# Designing a minibinder against a DUF1398 domain-containing protein

The binder covers a patch of a DUF1398 domain-containing protein from Planctomycetia where strands, short helices and a loop meet. Aromatic and aliphatic side chains make up much of this surface, with glutamates at its margins.

Target sequence: MKRLMGITYKDWVVKFGLDPKKHYHSEDSKRGFSFFIETNEFLFIDEVLASINIYNFPAASNIPGFVFPVETGFEKLLAILAAEGIDWELYQEYSYEHWVVIKLLQQGLLYEFQFDFDDHTLKLQRVRLERDRDRI

Starting design, an 89-residue minibinder: RRRRRFRRRRRRRRRRRRPRGFSRRFREFLAELKSVVAELVESGDAELAIEFVQRLHEKYGLSIQFLKILFRVHLKQNKGFEELIEALR

The binder's fourth helix lies across target F74, W88, V100, F115 and L122, and reaches target E75. Its second helix and neighboring loops meet the target stretch from Q92 to H98. All structures and binding changes described here are computational predictions, unconfirmed by measurement.

Each mutant is built on and compared with the template, the best design up to that point. Substitutions always refer to binder residues.

## R17->V and Q65->R

R17, in a loop, grazes target R128, while Q65 in helix 4 rests against target F115 and H120. The mutant underperforms badly in silico and is dropped. It has no reliable placement on the target. A longer, charged side chain may fit poorly beside those rings, but the two substitutions cannot be separated.

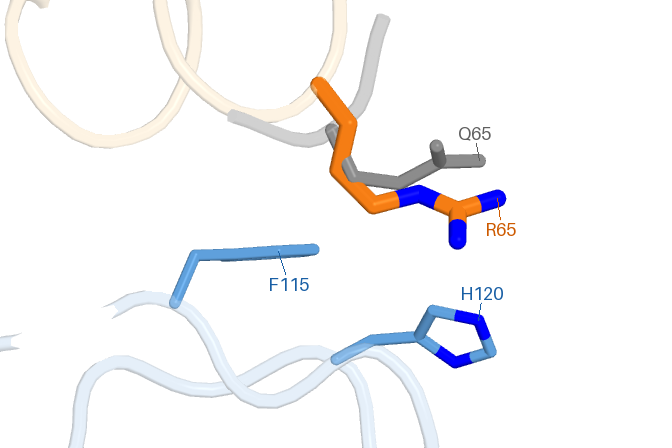
Q65->R near target F115 and H120, with the old side chain in gray, the new one in orange and target residues in blue. Throughout, dashed lines are the polar contacts of just the one model drawn; the discussion ignores those that don't recur across predictions.

## R72->P

R72 in helix 4 forms a salt bridge with target E75. With proline here, the modelled interaction gets weaker, so arginine stays. The bridge disappears, and the binder shifts, bringing its L70 against target L90. Proline probably costs both the charge pairing and some regularity of the helix, since it lacks a backbone NH.

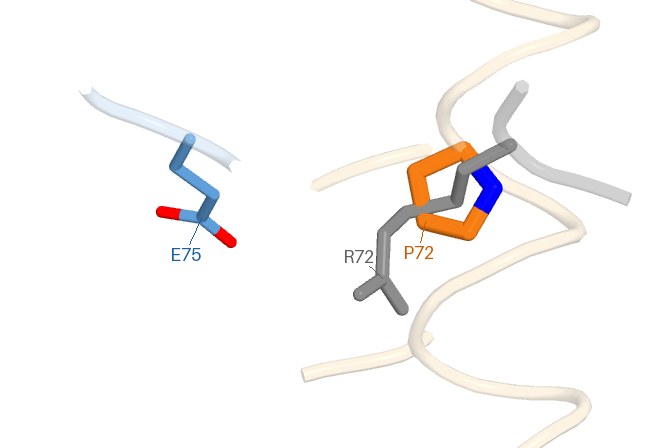
R72->P beside target E75.

## F66->W and H74->L

Both positions lie in helix 4. F66 nestles among target H98, V100, F115 and L122, whereas binder H74 only brushes target L90. The pair is strongly disfavored by the calculation and is discarded. No dependable bound arrangement emerges. Tryptophan may be too large for the phenylalanine's site, although it is not tested alone.

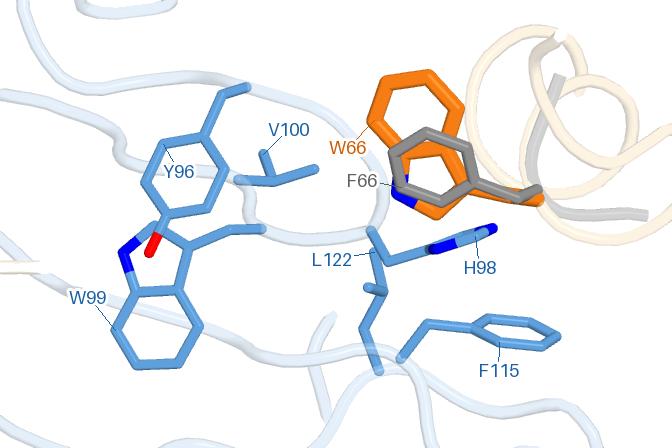
F66->W among target Y96, H98, W99, V100, F115 and L122.

## R7->I and R72->Y

R7 in helix 1 has no lasting contact with the target, and R72 pairs with target E75. This mutant comes out far behind in the prediction, leaving the template unchanged. Its position on the target is uncertain. Tyrosine, like proline, cannot supply the positive charge, but R7->I may share in the loss.

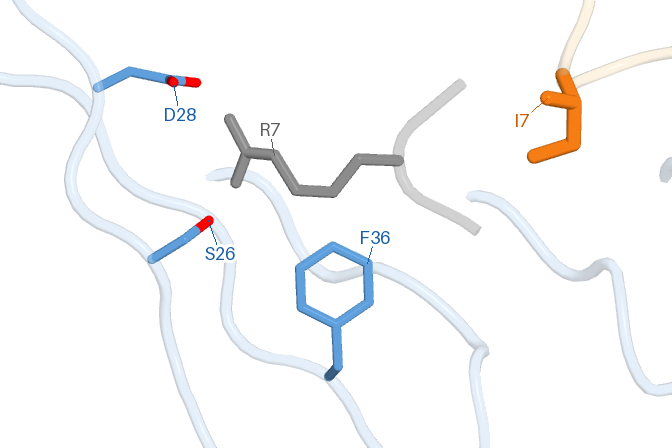
R7->I laid onto the earlier design's pose, near target S26, D28 and F36.

## L67->I

L67 sits in helix 4 without any persistent target contact. The mutant is predicted to bind more tightly and becomes the template. Isoleucine makes no steady contact either, but the binder repositions: its S23 gains a hydrogen bond to target E97, and its L62 meets target H98. The effect seems indirect, perhaps because the branched side chain alters the binder's internal packing.

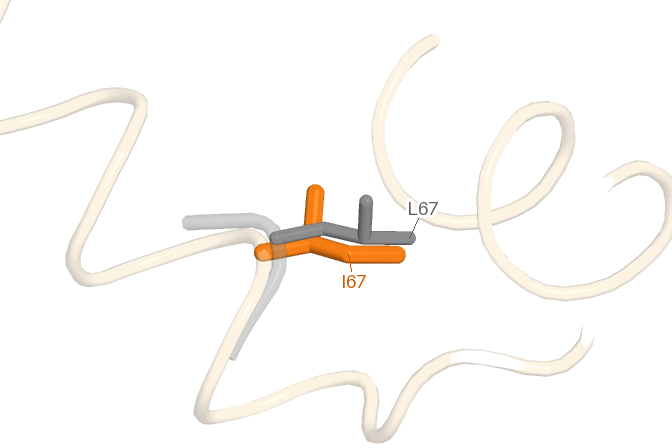
L67->I, with no target residue close enough to be drawn.

## F26->S

F26 in helix 2 lies against target S95, Y96 and E97. Serine makes the modelled interaction much weaker, and phenylalanine is kept. The mutant cannot be placed with confidence. A small hydroxyl side chain presumably fails to replace the broad surface that the ring offers this target loop.

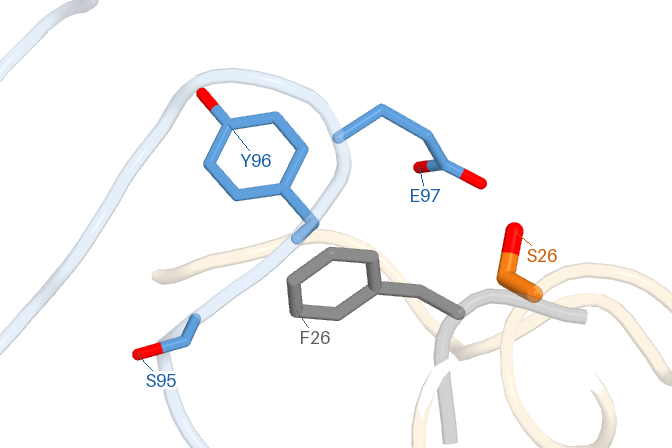
F26->S laid onto the earlier design's pose, facing target S95, Y96 and E97.

## R11->E

R11 in helix 1 does not consistently touch the target. Reversing its charge leaves predicted binding about the same, and the substitution is not adopted. The binder moves, but glutamate finds no regular partner either, suggesting that charge matters little here.

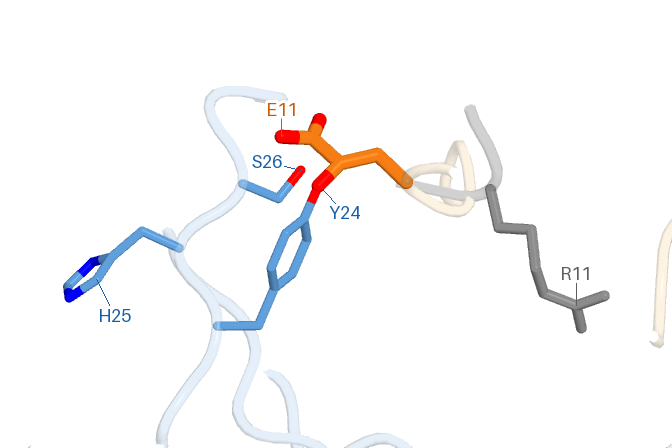
R11->E, with the old binder laid onto the new pose, near target Y24, H25 and S26.

## R5->Q and F22->M

R5 in helix 1 skims target Y24. The loop residue F22, which initially touches target E93 and Y96, has no stable contact in the current template. The mutant underperforms in silico and is set aside. M22 reaches target Q92 and E93, while Q5 stays clear of the target. The accompanying shift puts binder R18 near target R128, where repulsion may outweigh the added contact.

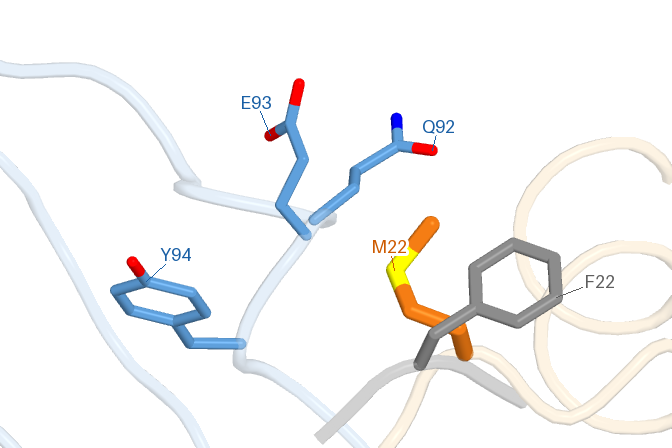
F22->M alongside target Q92, E93 and Y94.

## L70->M

L70 in helix 4 lightly touches target V100. Methionine is predicted to bind more weakly, so the template retains leucine. M70 settles against target L90 as the binder shifts. The contacts do not clearly explain the loss, though a flexible chain may fit less snugly than a branched one.

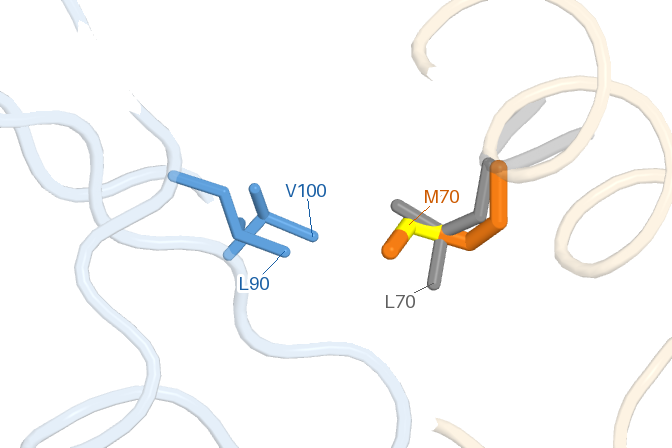
L70->M near target L90 and V100.

## L62->Y

L62, in the loop before helix 4, leans on target E97 and H98. The calculation disfavors tyrosine, which is not carried forward. Y62 keeps both contacts and adds a hydrogen bond to target E97, but the pose changes. Accommodating a larger, more polar side chain may cost more than that bond returns.

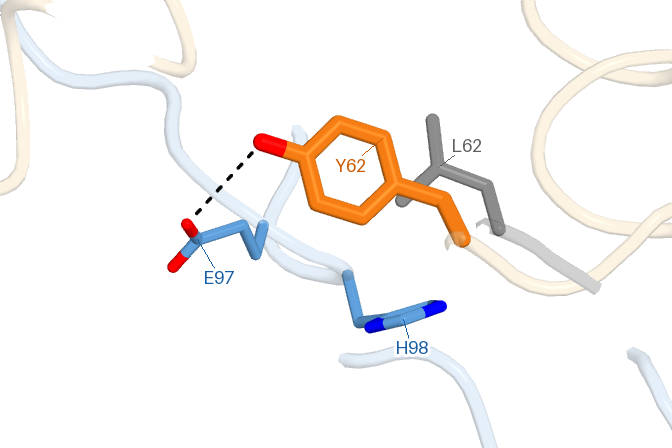
L62->Y against target E97 and H98.

## R15->L

R15 is a loop residue with no regular target partner. The mutant comes out roughly level in the prediction, and the template stands. L15 also lacks steady contact. In the shifted pose, binder R18 meets target Y96 while binder S23 loses its hydrogen bond to target E97, changes that may offset each other.

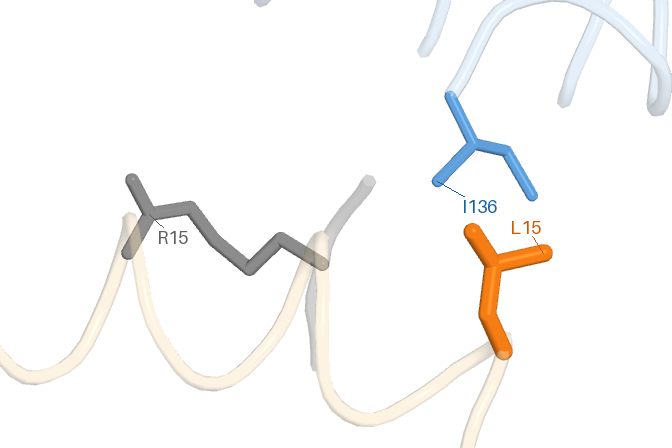
R15->L, with the old binder laid onto the new pose, near target I136.

## L62->R

This substitution returns to the leucine that contacts target E97 and H98. The mutant is predicted to bind far more weakly and is rejected. No trustworthy complex results, even though arginine could in principle pair with the glutamate. Together with the tyrosine result, this suggests that compact, nonpolar shape matters more here than polar complementarity.

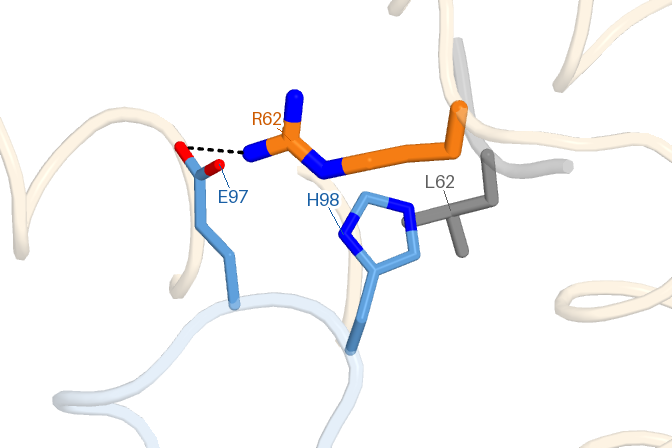
L62->R beside target E97 and H98.

## R5->F and L30->K

R5 has only marginal contact with target Y24, while L30 in helix 2 sits against target L90 and Q92. The pair comes out behind in the prediction, and neither substitution is kept. F5 makes no lasting contact, and K30 trades leucine's packing for a hydrogen bond to the target Q92 backbone.

The binder also shifts. Its V73 and H74 reach target L90 and its K76 reaches target W88, but F66 loses target L122 and I69 loses target F74. Giving up these hydrophobic contacts plausibly explains the decline, though neither substitution is isolated.

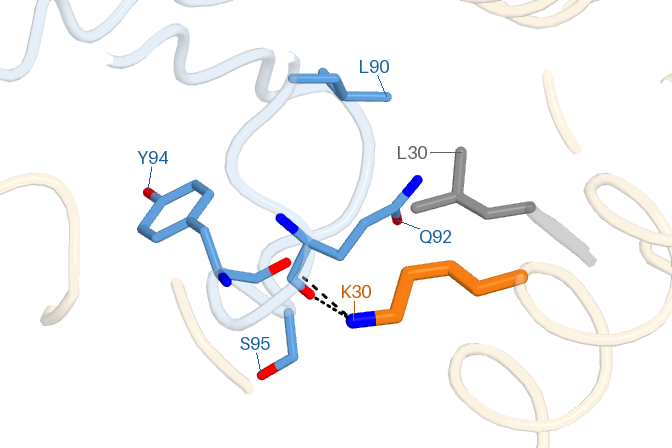
L30->K near target L90, Q92, Y94 and S95.

## R27->Q and V73->A

R27 in helix 2 just reaches target E93, and V73 in helix 4 contacts target F74 and W88. The mutant outperforms the template in silico and replaces it. Q27 forms a hydrogen bond to the target Q92 backbone, while A73 keeps target F74 but releases W88.

In the adjusted pose, binder L70 rests on target V100 and binder Q77 hydrogen-bonds to the target W88 backbone. Alanine may let the helix seat better while glutamine secures helix 2, but the credit belongs to the pair.

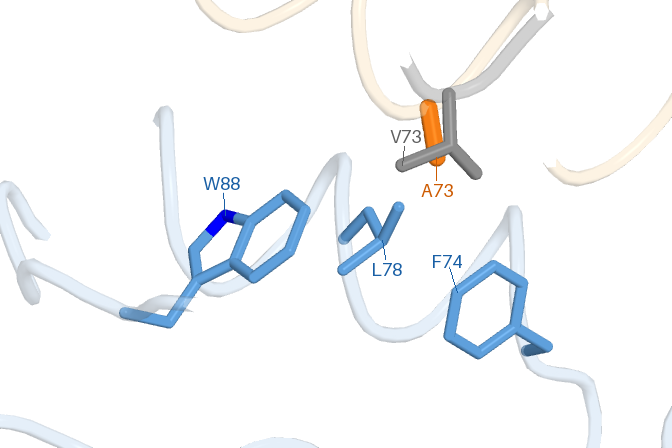
V73->A facing target F74, L78 and W88.

## F22->R and H74->L

In this template, F22 grazes target E93 and binder H74 grazes target L90. The modelled interaction is essentially unchanged, so both original residues remain. The pose shifts, and neither new side chain holds a target contact. Tolerance of H74->L here points toward F66->W as the cause of the earlier large loss, although the template and partner substitution differ.

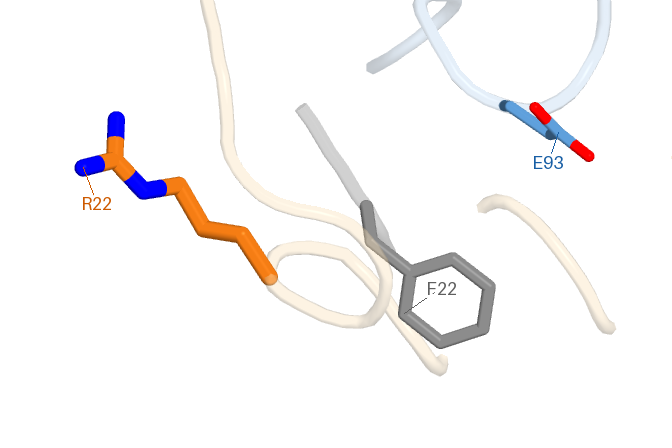
F22->R near target E93.

## R13->D

R13 lies in a loop and has no persistent contact with the target. The calculation neither favors nor disfavors aspartate appreciably, and it is not retained. The binder shifts, but D13 stays unengaged, which probably explains why the charge reversal has so little effect.

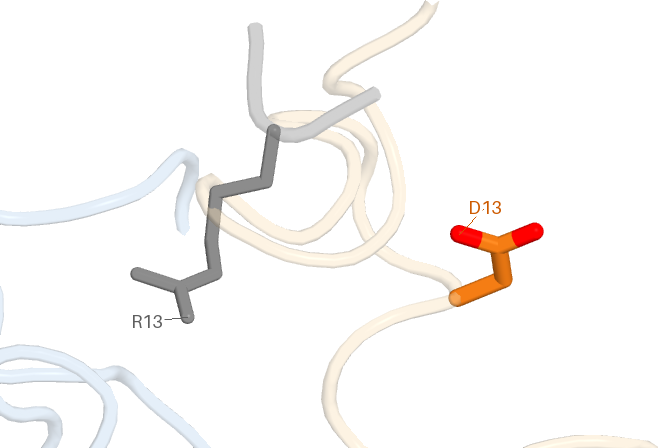
R13->D, with the old binder laid onto the new pose and no target residue close enough to be drawn.

## The resulting design

The best design carries L67->I, R27->Q and V73->A. It is predicted to bind much more tightly than the starting design, with a confidently modelled interface.

Final sequence: RRRRRFRRRRRRRRRRRRPRGFSRRFQEFLAELKSVVAELVESGDAELAIEFVQRLHEKYGLSIQFIKILFRAHLKQNKGFEELIEALR

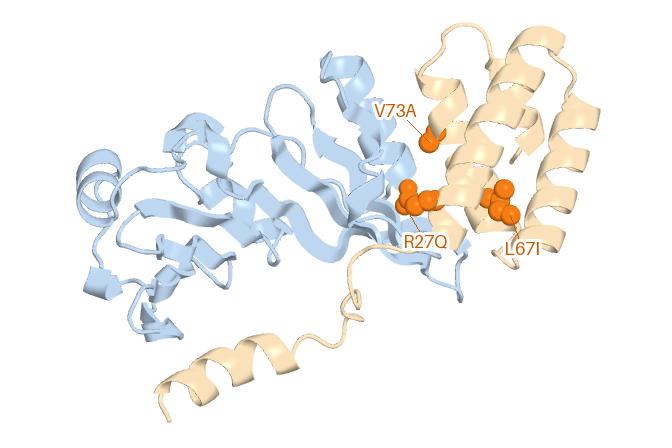
The whole final complex, with the target in pale blue, the binder in pale orange and side chains that differ from the start as orange spheres.

## What this target wants from a binder

The predictions favor a hydrophobic center on helix 4. Binder F66 sits among target H98, V100, F115 and L122, supported by I69 near target F74 and leucine at 70 against target V100. Along the target's Q92 to H98 stretch, they favor an aromatic ring at binder position 26, a compact nonpolar residue at 62 and, less certainly, leucine at 30.

Polar contacts frame this center. Binder R72 and K76 pair with target E75, and S23 hydrogen-bonds to target E97. Binder R18, Q27, S63 and Q77 hydrogen-bond to the target backbone. Of these, only positions 27 and 72 are varied. Glutamine at 27 and alanine at 73 are favored together, and isoleucine at 67 appears to help indirectly.

The calculations argue against serine at 26, large polar residues at 62, methionine at 70 and proline at 72. Paired substitutions also suggest caution with arginine at 65, tryptophan at 66 and tyrosine at 72. Changes at 11, 13 and 15 make little predicted difference. An added hydrogen bond is best judged by whether the surrounding hydrophobic fit survives it.